Client: Which surface does this minibinder cover on its target, an Actinomycetes acetyltransferase (GNAT) domain-containing protein?

Target sequence: MAAPSLHVRPLTRADRSAVRDLALINNMFAPEDMTGFDEMLSGYLDATMPEHQWAVAVSEANPAIQGACYWAPEPFADRVWNLYFLAVDPAVHGRGAGSALVDHVVTILTSAGESIARVLIVETSSTDSYRRARHFYLARGFVQEATIREFYGPSDDKIVFWRRISG

Starting binder, 76 residues: AVQILILLRPLVRYLNALIEARRASGDGDEADEIEARIERVFDVLFPILERRKDNPAFYPAYQQVEEIEEEYRASQ

Predicted starting complex, target first:
Amino acid sequence: MAAPSLHVRPLTRADRSAVRDLALINNMFAPEDMTGFDEMLSGYLDATMPEHQWAVAVSEANPAIQGACYWAPEPFADRVWNLYFLAVDPAVHGRGAGSALVDHVVTILTSAGESIARVLIVETSSTDSYRRARHFYLARGFVQEATIREFYGPSDDKIVFWRRISG
Amino acid sequence: AVQILILLRPLVRYLNALIEARRASGDGDEADEIEARIERVFDVLFPILERRKDNPAFYPAYQQVEEIEEEYRASQ
């Protein structure tokens, strides 16, 4: 018995509303802040920021979007990339969409070569609501590289995960 | 609050890239389109930052965006 396979592909204009809904269903942004998310999608779709990359995870059995991610170079850093956004439909948690997305990003960056990509980082929080995310990144070969205490407020630290890509 | 703060850095980078593109372009339709996009990014950034003006995590971002706008307006 073969499980339905997932594949990851570049985000297209037709995916816009589904990806927006993923961010909303995961409560990643207040509704009034969604304009920032929308503008980043527009910049990618209109090719005004070619280094900014978006991908979606889909099942071959059901073409509905199961997850999406966004990664881009970290400013003022030497070939460091940041996985700024990763969201998976809560209905399919634990079915590999998050892993497929991270593997895709790592594969793309590895294939780009040392002159383009050395390191991938992800920023999270120390709060309990990010516990699954922190465990997920540890399981995907990241290490907890930095803690900046109370960066987001009392009892809410920035936790940075780090992974070597090349070099 | 965590996710929007994470997203602010690439938004600001995008804004700076648009301003660089405007500086490199001549007058005309292309420049007008770039200017319109710059204005949309300011219109996105300022409400987000204004709602969090007194939150220490956002104060450096607000200062930076204000400085970018002042420099951009002076160059126009």
């Amino acid at each position: 018995m073969a499980a339905p396979s997932l594949h990851v592909r570049p985000l297209t204009r037709a995916d816009r509303s589904a990806v927006r809904d993923l961010a909303l269903i995961n409560n990643m942004f207040a509704p009034e802040d969604m304009t920032g998310f929308d503008e980043m999608l527009s910049g990618y779709l209109d090719a005004t920021m070619p280094e900014h990359q978006w991908a979606v995870a889909v099942s071959e059995a059901n073409p509905a979007i199961q997850g999406a991610c966004y990664w881009a170079p970290e400013p003022f850093a030497d070939r460091v990339w940041n996985l700024y956004f990763l969201a998976v439909d809560p209905a399919v948690h634990g079915r590999g969409a998050g892993s497929a997305l991270v593997d895709h990003v790592v594969t793309i960056l590895t294939s780009a070569g040392e002159s383009i990509a050395r390191v991938l980082i992800v920023e999270t929080s120390s709060t309990d609501s990010y516990r699954r995310a922190r465990h997920f990144y540890l399981a995907r070969g990241f290490v907890q590289e930095a803690t900046i205490r109370e960066f987001y407020g009392p009892s809410d630290d920035k936790i940075v995960f780090w992974r070597r890509i090349s070099g | 609050a965590v996710q929007i703060l994470i997203l602010l850095r690439p938004l600001v980078r995008y804004l700076n890239a648009l301003i660089e593109a405007r500086r490199a372009s001549g007058d005309g339709d292309e420049a007008d389109e770039i200017e319109a996009r710059i204005e949309r990014v300011f219109d996105v950034l300022f409400p987000i930052l204004e709602r969090r003006k007194d939150n220490p995590a956002f104060y450096p971002a607000y200062q930076q965006v204000e400085e970018i706008e002042e420099e951009y307006r002076a160059s126009q």

Consultant: It covers an acidic helical stretch and neighboring strands and loops rich in aromatic side chains. The binder's first helix lies across target F29, M40, Y70, Y84 and Y152, while its second offers arginines to target D33 and D46. All structures and binding effects here are computed, not measured.

Client: With that as the working design, what do L11→D and R52→Y do together?

Consultant: They are predicted to be very harmful. Binder L11, in the first helix, rests on target G36, E39 and M40, and binder R52, in the second, forms a salt bridge with target D33. The variant has no reliable bound arrangement. Placing an acid beside E39 and removing a charge pair could both hurt, but this variant cannot separate them.

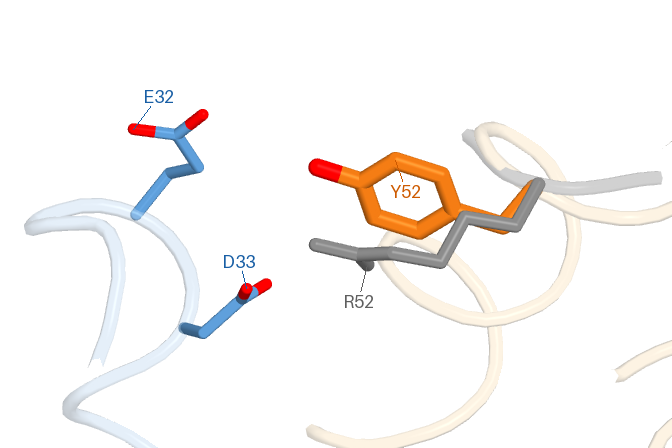
R52→Y overlaid on the earlier pose, with the old side chain gray, the new one orange, and target E32 and D33 blue. Each close-up shows one of several predicted models, with close polar atoms joined by dashes; the text follows the consensus of the predictions, so the two can differ.

Client: What about R51→M, in the second helix?

Consultant: That is predicted to diminish binding. The arginine hydrogen-bonds to the backbone of target E32 and pairs with D33. Methionine still touches E32 but makes neither polar interaction, suggesting that this acidic patch needs more than a long side chain. Binder L7 also shifts, trading target F37 and M40 for Y70.

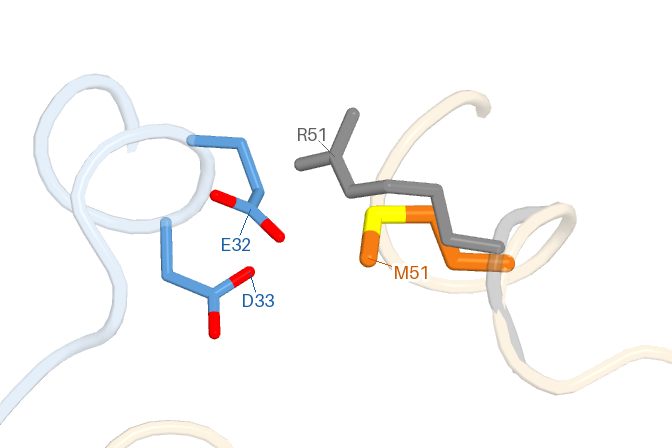
R51→M beside target E32 and D33.

Client: And Q3→M, near the start of the first helix?

Consultant: It is predicted to be harmless, with no clear gain, so Q3 stays. Both side chains lie against target M28 and F29. Methionine gives up a hydrogen bond to the backbone of target Y84 and reaches F85, so the extra nonpolar contact may offset the lost bond.

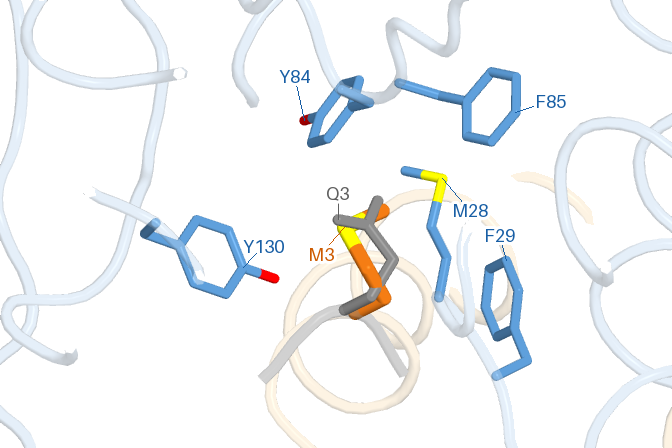
Q3→M among target M28, F29, Y84, F85 and Y130.

Client: How does R40→F fare?

Consultant: This variant is a far poorer predicted binder. R40, in the binder's second helix, only grazes target E39, yet with phenylalanine the complex cannot be modelled with confidence. So light a contact hardly explains the drop, though losing a positive charge near an acidic surface may contribute.

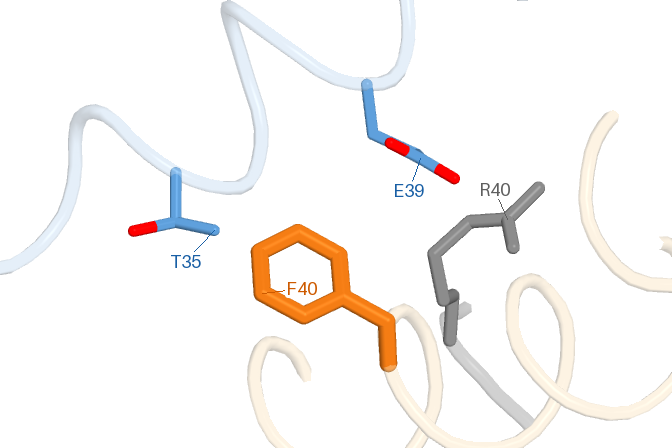
R40→F near target T35 and E39.

Client: Suppose A17→S comes with V44→I?

Consultant: Expected affinity is about unchanged, and neither swap is kept. Binder position 17 has no steady target contact either way. In the second helix, isoleucine retains valine's contact with target T35 and adds E39, while binder R37 loses its packing against target D46. These small changes may cancel.

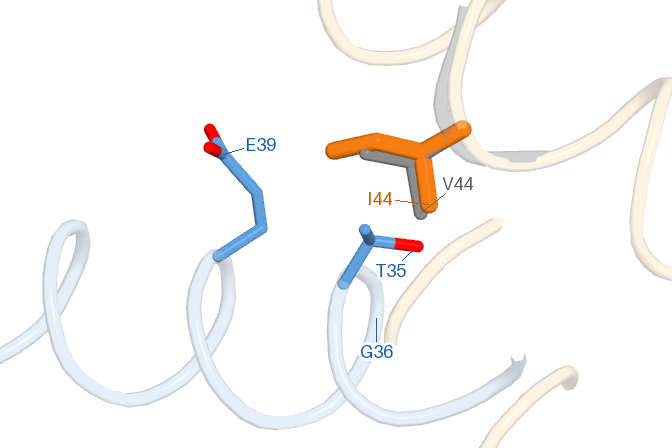
V44→I beside target T35, G36 and E39.

Client: What happens with L7→V plus R51→K?

Consultant: The pair is predicted to destabilize the complex greatly. Binder L7 reaches from the first helix to target F29, F37 and M40, whereas valine reaches only F29. Lysine keeps the positive charge but none of arginine's contacts with target E32 and D33. Binder Q3 also loses its hydrogen bond to target Y84. Both swaps look conservative, yet both positions shed contacts.

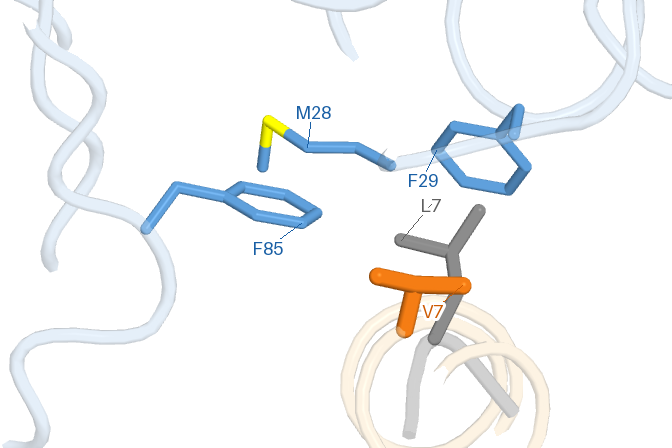
L7→V with target M28, F29 and F85, the old binder overlaid on the new pose.

Client: And R37→I, in the second helix?

Consultant: It is expected to reduce affinity sharply. Binder R37 lies against target D46 and T48 and forms a salt bridge with D46. Isoleucine is short, branched and uncharged, and the variant finds no dependable placement. That charge pair probably helps anchor this end of the interface.

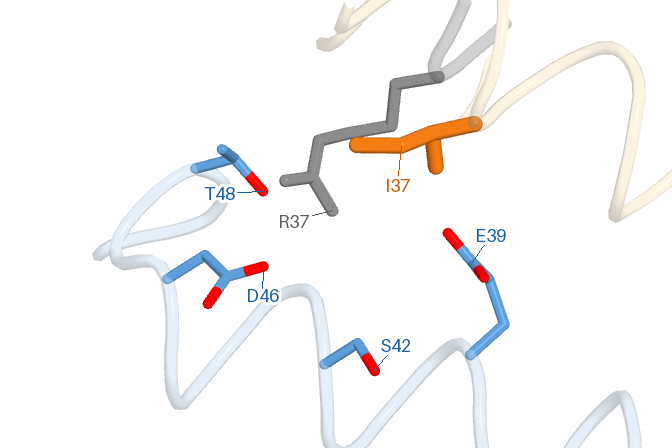
R37→I overlaid on the earlier pose, with target E39, S42, D46 and T48.

Client: What does Y14→V do?

Consultant: Predicted binding falls steeply. From the first helix, the tyrosine spreads over target E39, G43 and M49 and hydrogen-bonds to T48. Valine has neither the broad ring nor the hydroxyl, which may be why no convincing complex emerges.

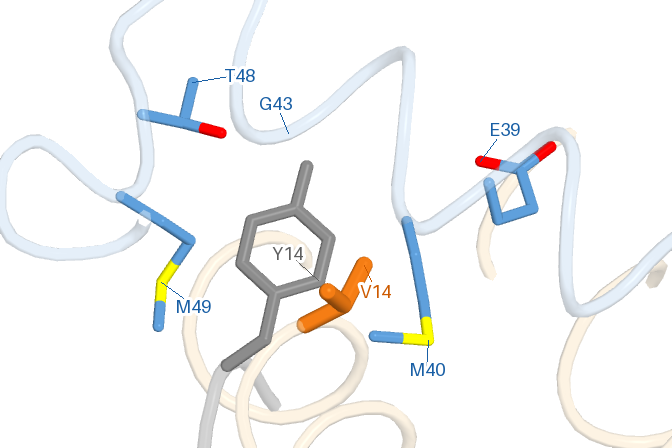
Y14→V with target E39, M40, G43, T48 and M49.

Client: How about V44→H?

Consultant: That swap is predicted to be very harmful. Histidine keeps target T35 and adds E39, just as the tolerated isoleucine does, so those contacts don't explain it. Elsewhere, among other shifts, binder L7 loses target F37 and binder R13 loses its salt bridge to target E51. Perhaps a polar ring fits poorly where an aliphatic side chain sits comfortably.

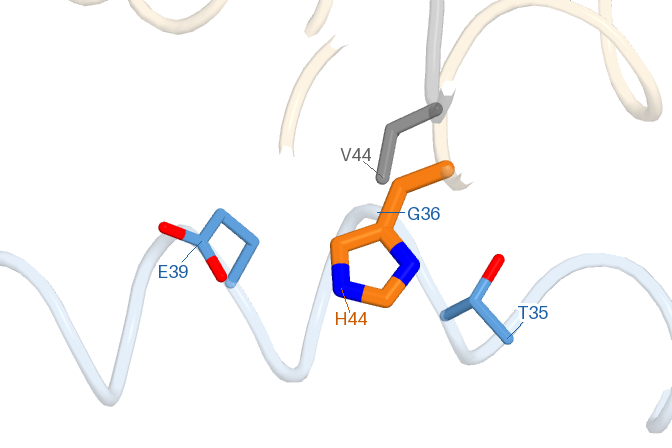
V44→H beside target T35, G36 and E39.

Client: What is the effect of L11→E?

Consultant: It is predicted to diminish binding drastically. Leucine nestles against target G36, E39 and M40, but with glutamate the binder cannot be placed reliably. A negative charge there would probably be partly buried and repelled by target E39. Since binder R52 is intact here, an acid at position 11 may also be enough to explain the earlier result with aspartate.

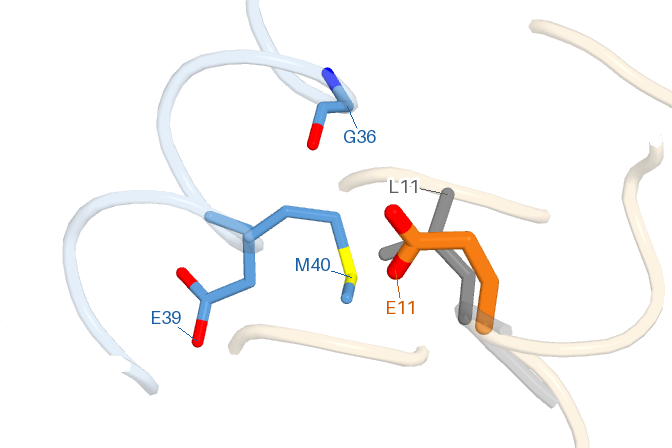
L11→E overlaid on the earlier pose, with target G36, E39 and M40.

Client: And V12→I, in the first helix?

Consultant: It is predicted to boost binding, and this variant becomes the working design. Neither side chain steadily touches the target, but binder R40 now settles against target E39. The effect is presumably indirect, perhaps through the way the binder's helices fit together.

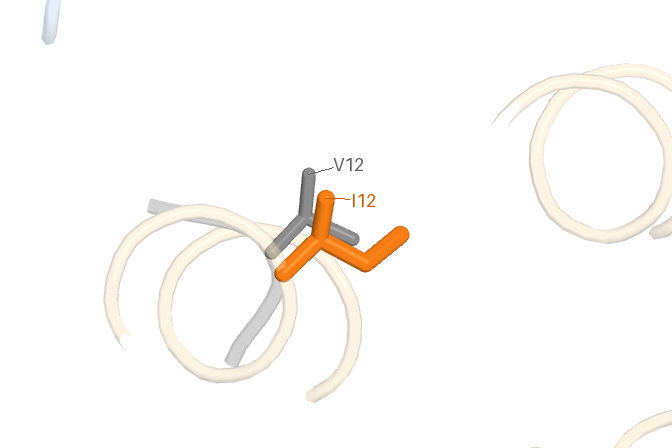
V12→I, with no target residue close enough to be drawn.

Client: What do R13→Q and A21→R do on that background?

Consultant: Together they are predicted to be helpful, and both join the working design. In the first helix, position 13 exchanges a salt bridge with target E51 for contact with P75. The new R21 just reaches target T48, where alanine has no steady contact. These contacts don't clearly explain the gain, and neither swap can take the credit from this variant alone.

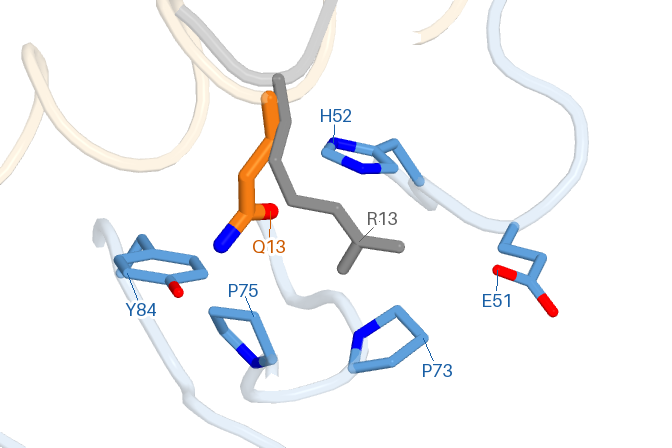
R13→Q among target E51, H52, P73, P75 and Y84.

Client: What about L7→V by itself?

Consultant: It makes a poorer predicted binder. Valine holds on to target F29 and M40 but loses leucine's contact with F37, and binder I4 comes away from target D33. As in the earlier paired swap, valine seems too short to fill this hydrophobic patch.

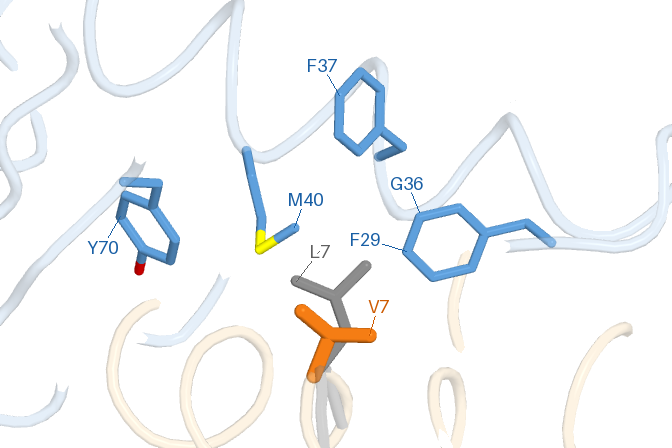
L7→V among target F29, G36, F37, M40 and Y70.

Client: And L18→V, further along that helix?

Consultant: It is predicted to destabilize the complex severely. Leucine only brushes target T48, yet the valine variant has no trustworthy bound arrangement. The contacts don't account for that. Leucine may support the binder's own fold, and valine, which branches close to the backbone, generally suits helices less well.

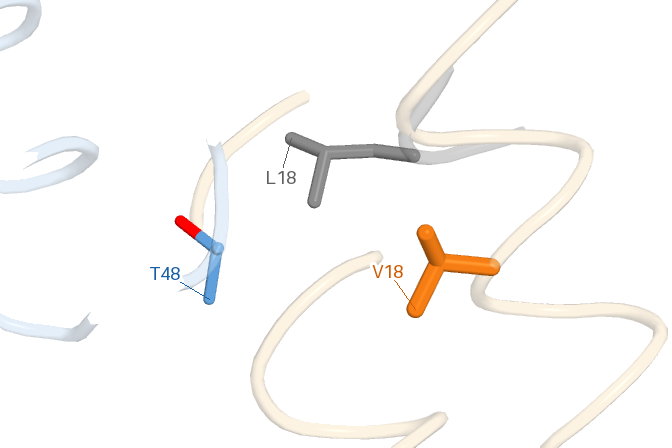
L18→V overlaid on the earlier pose, near target T48.

Client: How does R21→S compare?

Consultant: It is predicted to be neutral, so the working design keeps R21. Serine loses the faint touch on target T48 at no evident cost. That hints that binder Q13 matters more in the earlier pair, although R13→Q never appears alone.

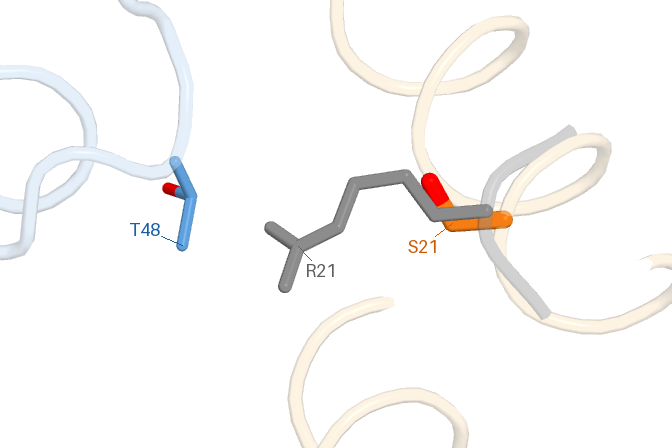
R21→S near target T48.

Client: What does Y14→V do in the present working design?

Consultant: It is again expected to reduce affinity, though less drastically. Tyrosine covers target E39, G43, T48 and M49 and hydrogen-bonds to T48, while valine merely skims M40, T48 and M49. Binder L18 and R37 make new interactions with target T48, but these apparently cannot replace the ring.

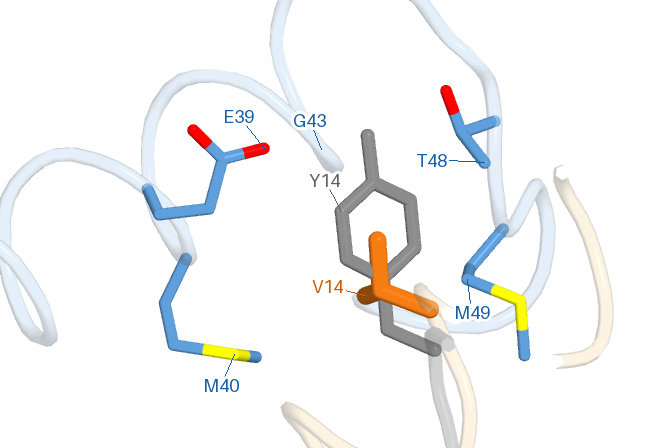
Y14→V beside target E39, M40, G43, T48 and M49.

Client: And I48→V, in the binder's second helix?

Consultant: That is predicted to diminish binding. Isoleucine lightly touches target D33, T35 and G36, and valine, one carbon smaller, no longer reaches G36. Even loose packing may count here, though so small a difference is an uncertain explanation.

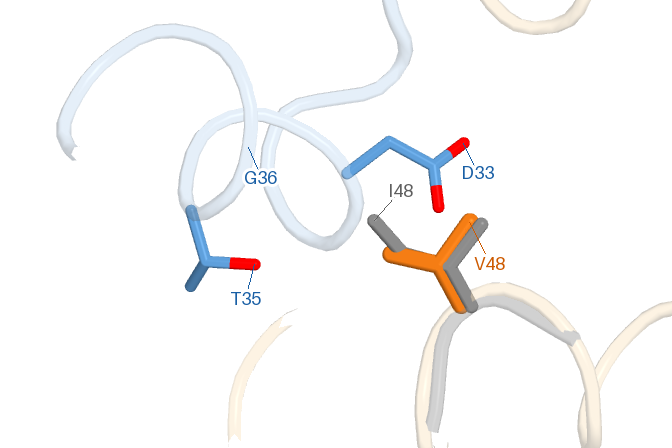
I48→V near target D33, T35 and G36.

Client: What comes of P10→I, in the first helix?

Consultant: It is expected to enhance affinity greatly, and it is carried forward. Isoleucine meets the same target residues as proline: M40, Y70 and Y84. It may fill that hydrophobic site better, and it restores the backbone hydrogen-bond donor that proline lacks, probably making the helix more regular. Contacts shift along the helix: binder A1 gains target Y152, binder Q13 hydrogen-bonds to target H52, and binder Y14 gains target S42. Meanwhile binder I4, I6 and L7 lose target F29, E123 and F37, respectively.

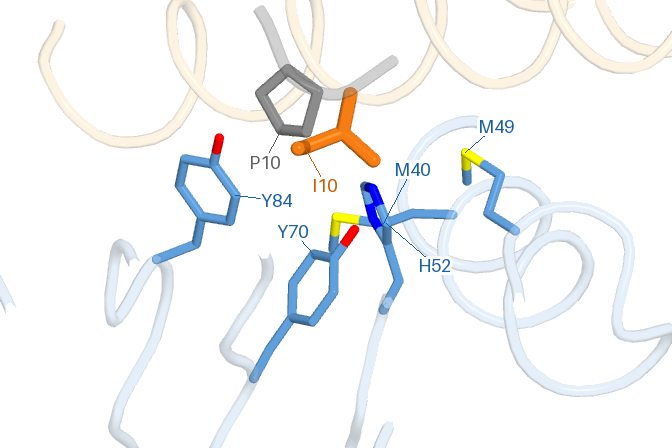
P10→I among target M40, M49, H52, Y70 and Y84.

Client: Which design comes out best overall?

Consultant: The one carrying P10→I, V12→I, R13→Q and A21→R. It is a far better predicted binder than the start, with a confidently modelled interface.

Final sequence: AVQILILLRILIQYLNALIERRRASGDGDEADEIEARIERVFDVLFPILERRKDNPAFYPAYQQVEEIEEEYRASQ

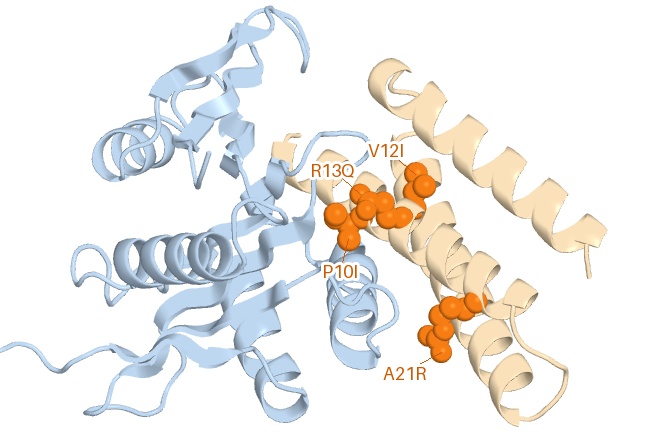
The whole final complex, with the target pale blue, the binder pale orange, and side chains that differ from the start as orange spheres.

Client: So what does this target want from a binder?

Consultant: The predictions favor a first helix with substantial nonpolar side chains: L7 against target F29 and M40, I10 against target M40, Y70 and Y84, and L11 against target G36, E39 and M40. Binder Y14 adds a broad ring and a hydrogen bond near target D46 and T48. Binder I12 and L18 seem to help largely indirectly, Q13 suits target H52, and position 21 accepts arginine or serine.

On the second helix, they favor arginines facing acids: binder R37 at target D46, binder R40 at target E39, and binder R51 and R52 at target D33. Aliphatic side chains suit binder positions 44 and 48. The predictions argue against proline at 10, an acid at 11, histidine at 44, shrinking 7, 14, 18 or 48 to valine, and replacing the arginines at 37, 40 or 51 with nonpolar residues.